A binder for phosphoribosylglycinamide formyltransferase from Termititenax faces a chemically mixed site, where helices, strands and loops bring oily side chains close to polar and charged ones. Burying the first kind is favorable, but taking water away from the second has a cost unless the binder supplies new partners.

The target sequence is: MLNLAVLISGRGSNLQALQKNIESGILQGKAQIAVVLANKATAAGLTFAREHGLQTMVCPAEKDVLAGLAKQQIDLICLAGYMRLLSADFVNQYKGKLINIHPTLLPKYPGLHVHEKVLAAGEKESGCTVHYVDTGADTGQIIAQRKVPVLPDDTPETLAARVLEQEHVLYSQVILQIANAVSVL

The starting design, a 71-residue minibinder, is: QSLRDENGNVIFERLFKVMAELAKQPPIGPVIMNILMSRLSPEEKEGFKEFILKHYGEDAYQKFKDALNSR

Backbone model:
Amino acid sequence: MLNLAVLISGRGSNLQALQKNIESGILQGKAQIAVVLANKATAAGLTFAREHGLQTMVCPAEKDVLAGLAKQQIDLICLAGYMRLLSADFVNQYKGKLINIHPTLLPKYPGLHVHEKVLAAGEKESGCTVHYVDTGADTGQIIAQRKVPVLPDDTPETLAARVLEQEHVLYSQVILQIANAVSVL
Amino acid sequence: QSLRDENGNVIFERLFKVMAELAKQPPIGPVIMNILMSRLSPEEKEGFKEFILKHYGEDAYQKFKDALNSR
């Protein structure tokens, strides 16, 4: 069983999807969320985490994140809407255990305001990407992607919702693949 | 198939074969290799290194290390 740490800054919709897949979906008996770390106490995802019996910690600074990770054996660190930059030292310390999901077909459209950019460019496809976190923003090696169509009447909001549905599928699929492969030890 | 025998000892030949196959599967294979390594005790890691060197040689051990760091 994989022990996950999940880092959030807000509502944590990917956190919620991961937990639902652990409780009643493809991650049953495959993974558990050992701790949820948020950079601010007002992150709504903390309320969700507590309601589901998950351990939580408010981590305003990177040293608090390190302390939270050290409390338990953590196999994989999953960023789920975490909006703080992690230092090069942190990224290098957790190299290979630190993954993120981004709502574009990377390497296209890193950074923020991506659905507006995708629509403005006239793209026919968008999607999401699970990738390693390295020292650059959204530049780590790609692990997996899922595509969605861009529809003629899309707004940033309708495109974001379609992409988010695929994020919820993709993140759990990547975690499941890792969980199945490590179960031999 | 378990990588530990009935006494809880790591079966290094099976572990090495698993690691070799994962090394062919970037980008996700190196993640899995590193998780598997992190589940070994310090003594087991040293024993595995000695096993690779003794049975497969320095070139194989270097390729193994390179795959661990390829992510």

Every structure and every change in binding described here comes from computation, not from laboratory measurement. Each trial mutates the parent sequence, meaning the best design so far, and is compared with it.

## Trial 1: position 32

Should we expect I to F at position 32 to leave binding intact, or change it? The prediction is a change for the worse. The mutation puts an aromatic ring in the binder's second helix, but neither version settles reliably on the target, so the result is tentative and has no structural explanation. The starting design remains the parent.

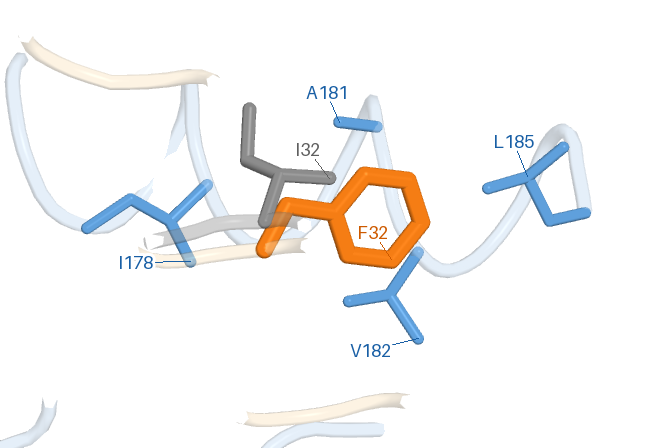
I to F at position 32 near target I178, A181, V182 and L185, with the old side chain gray, the new one orange and the target's residues blue. In every panel, a dashed line is a polar contact in that particular model; the text counts only contacts that most of the models share.

## Trial 2: position 1

Could Q to S at position 1 strengthen binding? No, predicted binding stays about level. One polar residue replaces another at the binder's flexible tip, and its placement on the target is still uncertain. The mutation is not kept.

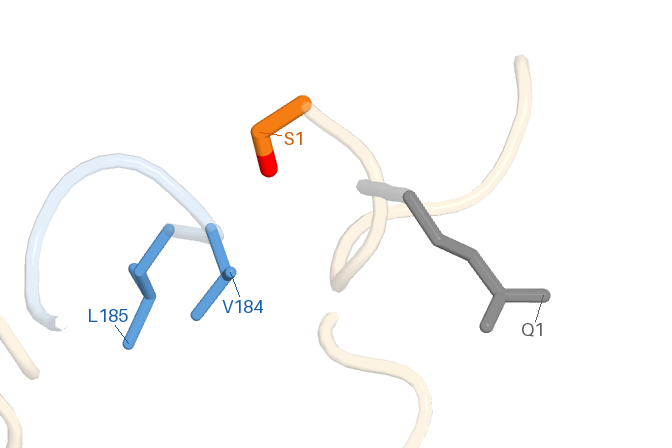
Q to S at position 1 near target V184 and L185, with the old binder overlaid on the new pose.

## Trial 3: position 27

Is P to A at position 27 favorable for binding? Yes, the prediction is strongly favorable. The binder now has a well-defined placement, in which A27, in the loop just before the second helix, hydrogen bonds through its backbone to Y132 on a target strand. Proline lacks an amide hydrogen and restricts the chain's shape, so replacing it may supply a donor, let the loop fit, or both. This variant becomes the parent sequence.

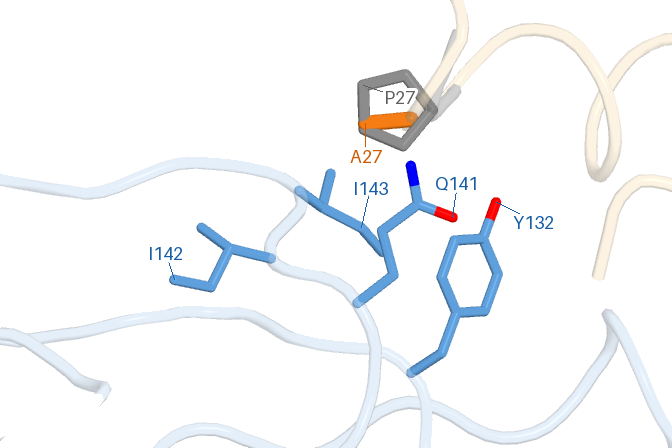
P to A at position 27, with target Y132, Q141, I142 and I143.

## Trial 4: position 34

True or false: N to Y at position 34 raises affinity. True, predicted affinity goes up. N34, in the second helix, has no lasting contact, whereas Y34 lies against the target loop at K95 and G96. A flat ring plausibly suits the backbone that glycine leaves exposed and the hydrocarbon stretch of lysine.

Binder R39 also gains packing on target L185, while hydrogen bonds from R39 to target M1 and from binder R71 to target Q141 disappear. Y34 is carried forward.

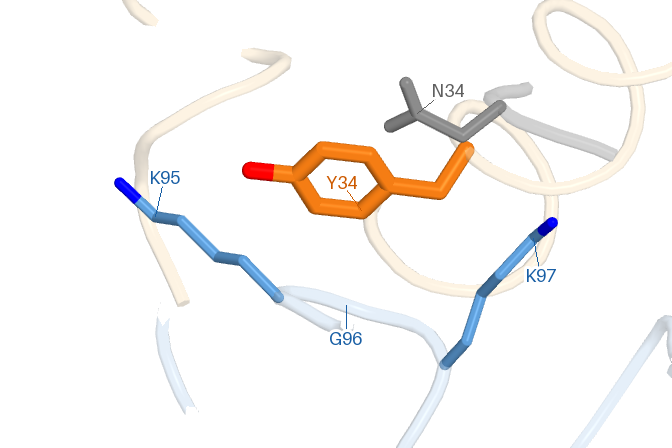
N to Y at position 34, with target K95, G96 and K97.

## Trial 5: positions 35 and 36

Does combining I to V at position 35 with L to I at position 36 enhance affinity? No, modelled affinity is greatly diminished. Both second-helix residues keep their target partners: D75 and V182 for position 35, V182 and L185 for position 36.

However, binder R4 and R39 both come off target L185, and R39 moves its hydrogen bond from the backbone of target V182 to that of M1. Altered side-chain shapes may disturb this neighboring packing, but the two effects cannot be separated. Neither mutation is kept from this trial.

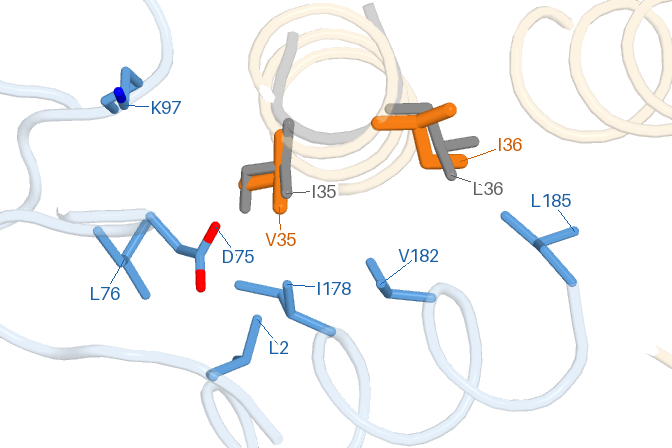
I to V at position 35 and L to I at position 36, with target D75, K97, V182 and L185 among the residues drawn.

## Trial 6: position 3

How does L to V at position 3 affect recognition of the target? Predicted recognition suffers. L3, in the binder's opening loop, pairs its backbone with that of target V184 and nestles against V184 and L185. V3 holds none of these contacts, perhaps because it is shorter and branches next to the backbone.

The binder shifts, loosening its I28 from target I143 and its I32 from target I178. New contacts, including a salt bridge from binder D66 to target K95, apparently do not compensate. L3 stays.

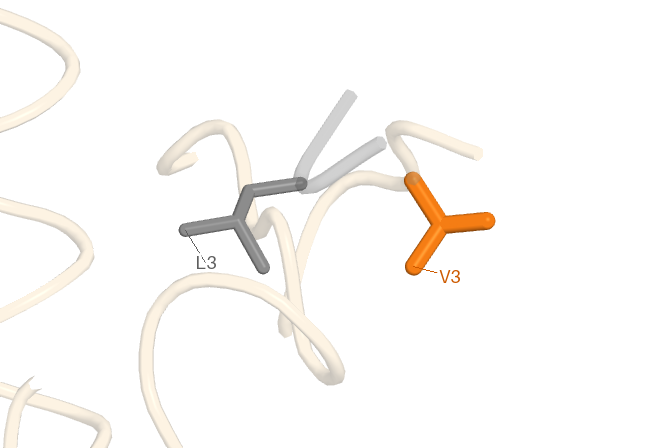
L to V at position 3, with the old binder overlaid on the new pose and no target residue near enough to draw.

## Trial 7: position 39

Will Y in place of R at position 39 preserve binding, or change it? It is predicted to change it greatly for the worse. From the second helix, R39 forms a salt bridge with target D75, hydrogen bonds to the backbone of target V182, and rests on V182 and L185. With tyrosine, the binder no longer docks in a dependable way. Losing the positive charge is a likely cause, though the rigid ring may also fit poorly. R39 stays.

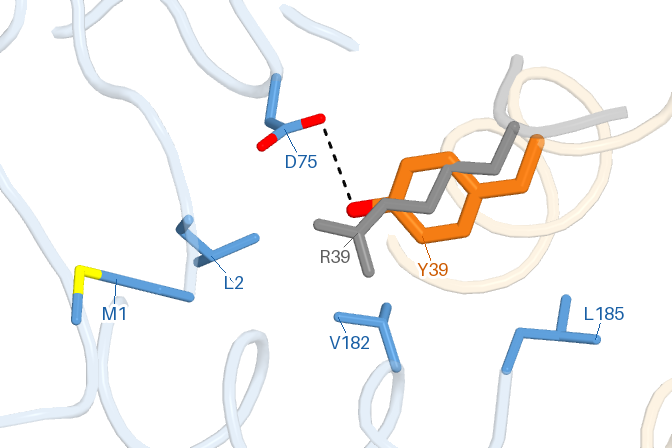
R to Y at position 39, with target M1, L2, D75, V182 and L185.

## Trial 8: position 36

Could L to Q at position 36 boost binding? No, predicted binding falls sharply. L36 covers target V182 and L185, while Q36 offers only a hydrogen bond to the backbone of V182. Binder L3 also lets go of target V184, and binder R39 loses its hydrogen bond to V182. A polar amide appears to be a poor substitute for leucine in this oily cluster, and the parent is unchanged.

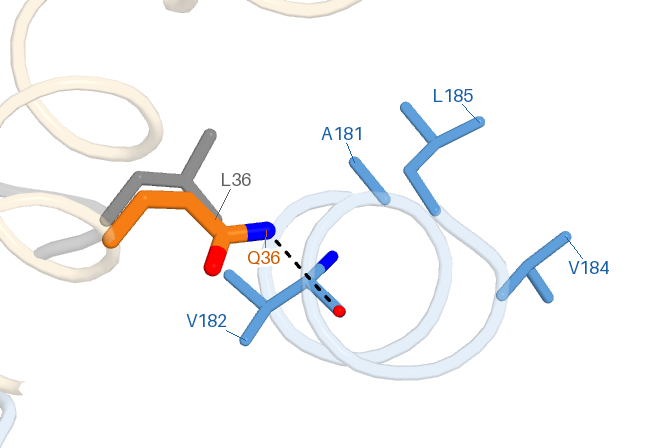
L to Q at position 36, with target A181, V182, V184 and L185.

## Trial 9: position 3

Is L to I at position 3 a favorable mutation? No, it is computed to be unfavorable. Like valine, isoleucine gives up both the backbone pairing and the packing at target V184 and L185, and binder I28 and I32 again lose target I143 and I178. Since isoleucine matches leucine in size, shape is the likelier issue: both replacements branch next to the backbone. L3 is retained.

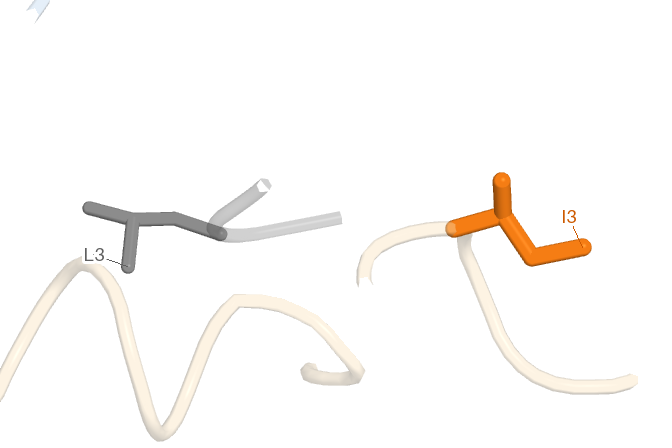
L to I at position 3, with the old binder overlaid on the new pose and no target residue within drawing range.

## Trial 10: positions 18 and 35

True or false: V to W at position 18, together with I to V at position 35, raises affinity. True, according to the prediction. V18, in the first helix, makes no consistent contact, but the much larger W18 reaches target A181, packing on it and hydrogen bonding to its backbone. V35 keeps the same target partners as I35, D75 and V182. Binder R39 trades its hold on the target's V182 backbone and L185 for a hydrogen bond to the M1 backbone.

Tryptophan's reach is an appealing explanation, but neither mutation is tested alone. Both enter the parent sequence.

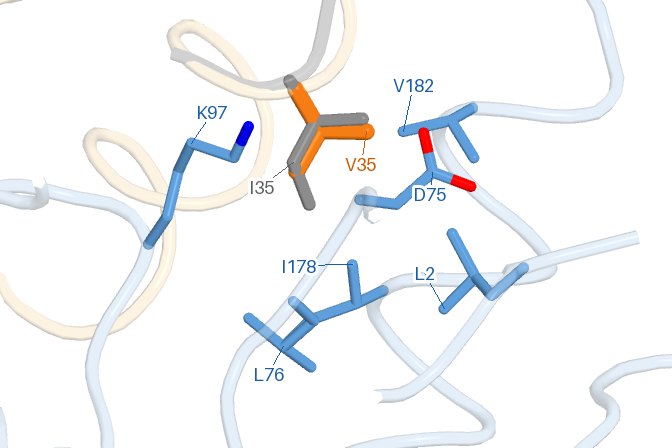
I to V at position 35, with target L2, D75, L76, K97, I178 and V182.

## Trial 11: position 4

Does R to K at position 4 give enhanced affinity over the parent? No, predicted affinity is diminished. Both loop residues lean on target L185, and lysine adds a hydrogen bond to its backbone. Meanwhile binder L3 loses L185 and binder V10 gains it. Disturbing L3 may outweigh the additions, so charge alone does not seem to define this position. R4 stays.

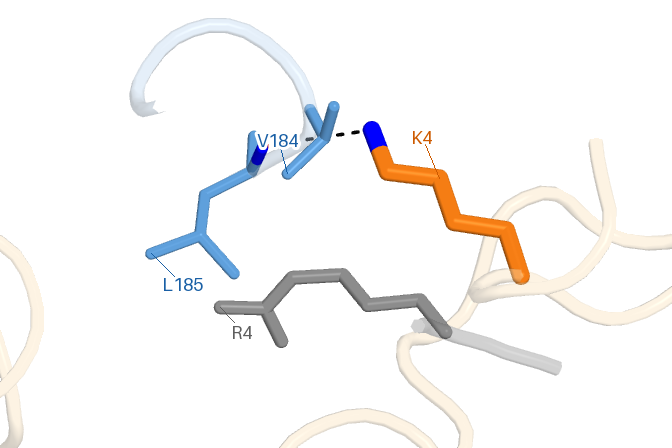
R to K at position 4 near target V184 and L185, with the old binder overlaid on the new pose.

## Trial 12: position 30

What does P to F at position 30 do to recognition? Modelled recognition suffers. P30, early in the second helix, only grazes target Y132, and the larger F30 finds no stable partner. Binder P26 loses its backbone hydrogen bond to target Q141, although binder A27 now touches that residue. Proline may help shape the turn into the helix, and it is retained.

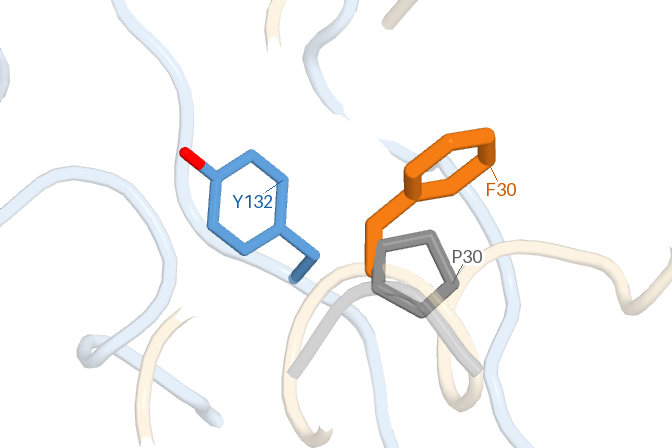
P to F at position 30, with target Y132.

## Trial 13: position 39

Should R to K at position 39 alter binding? It is expected to leave binding essentially intact. Lysine preserves the salt bridge with target D75, and exchanges the hydrogen bond to target M1 for packing on target V182. Set beside the tyrosine result, this suggests that a flexible, positively charged side chain is what counts. With no clear gain, R39 stays.

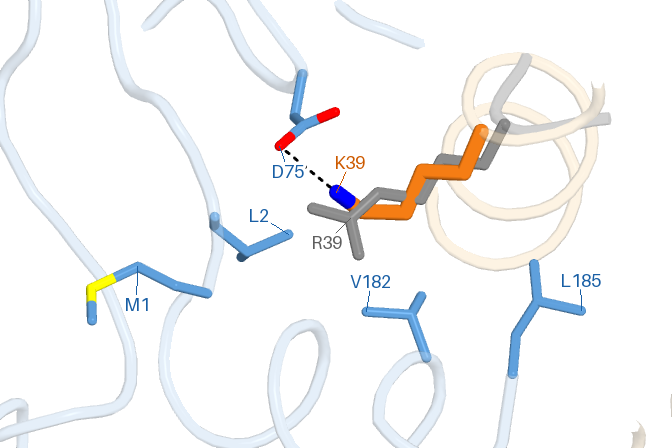
R to K at position 39, with target M1, L2, D75, V182 and L185.

## Trial 14: position 62

Could Q to E at position 62 strengthen binding? Yes, predicted binding improves. Neither residue, in the fourth helix, makes regular contact with the target, so there is no direct explanation. Elsewhere, binder D66 forms a salt bridge with target K95, binder V35 meets target K97, and binder V10 meets target L185. The added negative charge might favor an approach to those lysines. E62 is carried forward.

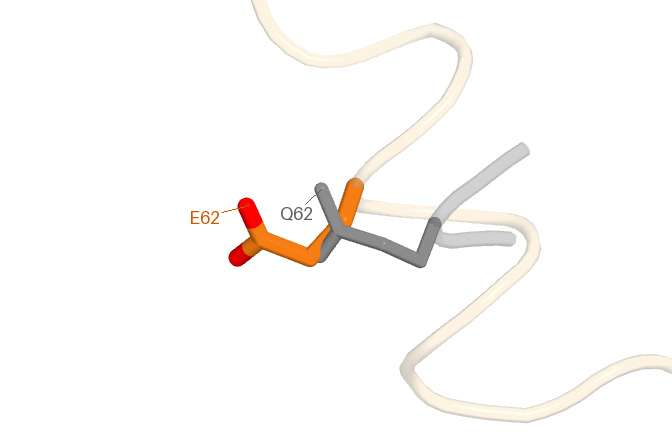
Q to E at position 62, with no target residue close enough to show.

## Trial 15: position 71

Is R to H at position 71 favorable? It is predicted to be roughly neutral. R71, the binder's last residue, lies against target Q93 and hydrogen bonds through its backbone to target K97, whereas H71 merely brushes both. These contacts at the chain's end seem to contribute little. The parent keeps R71.

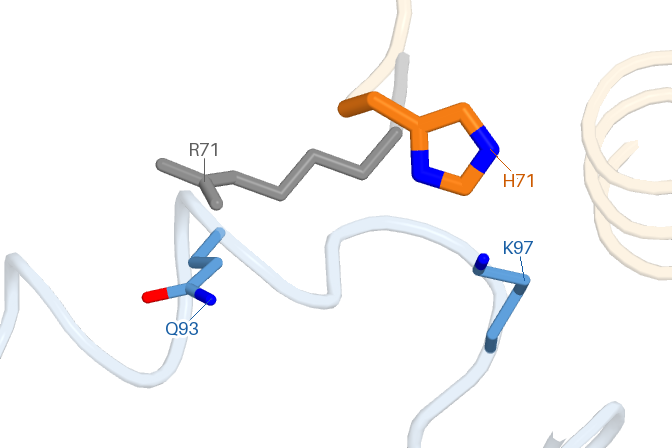
R to H at position 71, with target Q93 and K97.

## Trial 16: position 35

True or false: V to N at position 35 raises affinity. False, computed affinity drops steeply. V35 fits against target D75, K97 and V182, but N35 only skims them. Binder Y34 also loses target K97, and binder R39 swaps its hydrogen bond to target M1 for contact with V182. Despite the nearby charges, this spot appears to need nonpolar packing, and asparagine also tends to weaken helices. V35 stays.

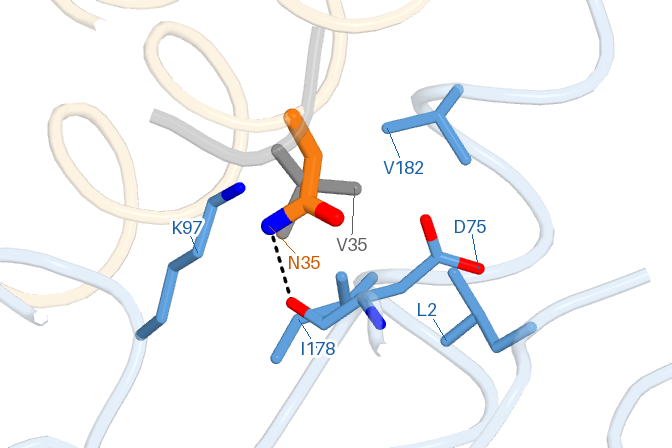
V to N at position 35, with target L2, D75, K97, I178 and V182.

## Trial 17: positions 4 and 25

Does pairing R to I at position 4 with Q to N at position 25 enhance affinity? No, predicted affinity is lower. I4 sits on target V184 rather than L185, and N25, also in a loop, loses glutamine's faint contact with target Q177.

Binder L3 loses its backbone pairing with target V184 and its packing on L185, despite gains elsewhere such as a hydrogen bond from binder S38 to target K97. This echoes the earlier disturbances of L3, but neither mutation can be singled out. Both are discarded.

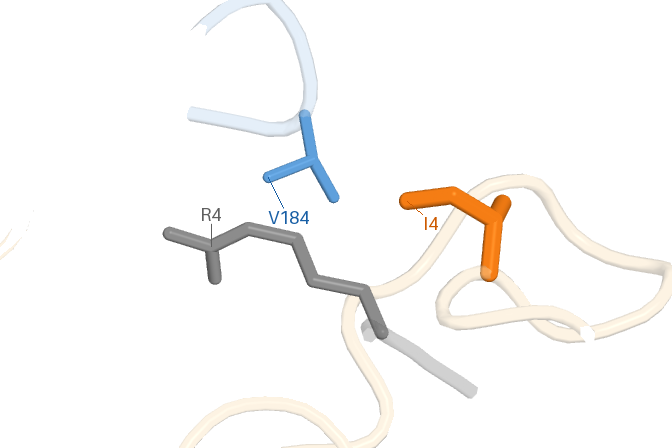
R to I at position 4 near target V184, with the old binder overlaid on the new pose.

## Trial 18: positions 28 and 66

How is recognition affected by I to M at position 28 together with D to E at position 66? It is predicted to suffer badly. At the start of the second helix, M28 keeps isoleucine's contacts with target I143, Q177 and I178 and adds V174. In the fourth helix, E66 lacks aspartate's salt bridge with target K95. Binder V10 and V35 also lose target L185 and K97, respectively.

The broken bridge or methionine's greater flexibility could be responsible, and this trial cannot tell them apart. The parent is unchanged.

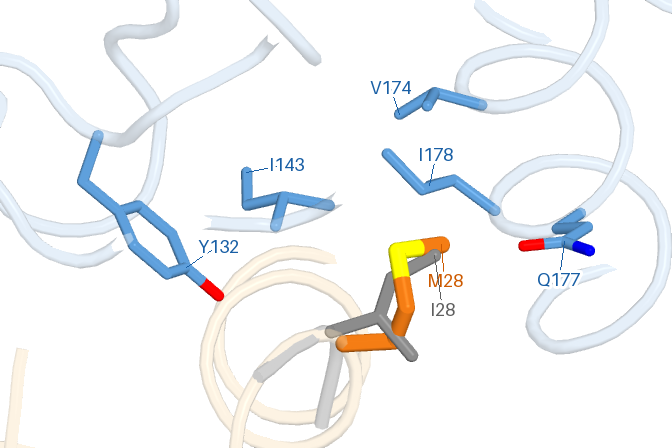
I to M at position 28, with target Y132, I143, V174, Q177 and I178.

## What the predictions favor

The best design comes from trial 14 and carries W18, A27, Y34, V35 and E62. Its predicted binding is far better than the starting design's, and its interface is modelled with confidence.

Its sequence is: QSLRDENGNVIFERLFKWMAELAKQPAIGPVIMYVLMSRLSPEEKEGFKEFILKHYGEDAYEKFKDALNSR

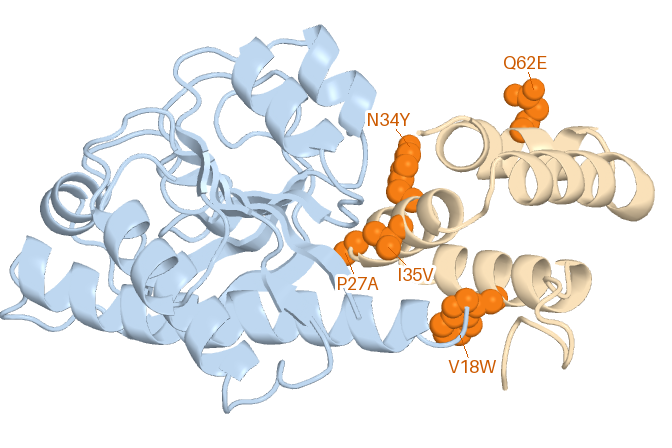
The whole final complex, with the target pale blue, the binder pale orange and the side chains that differ from the start as orange spheres.

The predictions favor a nonpolar face on the binder's second helix, with I28, V31, I32, V35 and L36 spread across target Y132, I143, I178, V182 and L185. Ahead of that helix, they favor alanine over proline at position 27, with the backbone bonding to target Y132, while proline is preferred to phenylalanine at position 30. Near the target's C-terminus, they favor binder L3 and R4, and W18 reaches target A181 in the best design.

Around this core, the modelled preferences are for tyrosine at position 34 against target K95 to K97, arginine or lysine at position 39 facing target D75, and glutamate at position 62, whose effect seems indirect. D66 pairs with target K95, though its own contribution is not isolated.

The predictions argue against polar amides at positions 35 and 36, tyrosine at position 39, and valine or isoleucine at position 3. An extra hydrogen bond or contact is not expected to help if it unsettles the packing around it.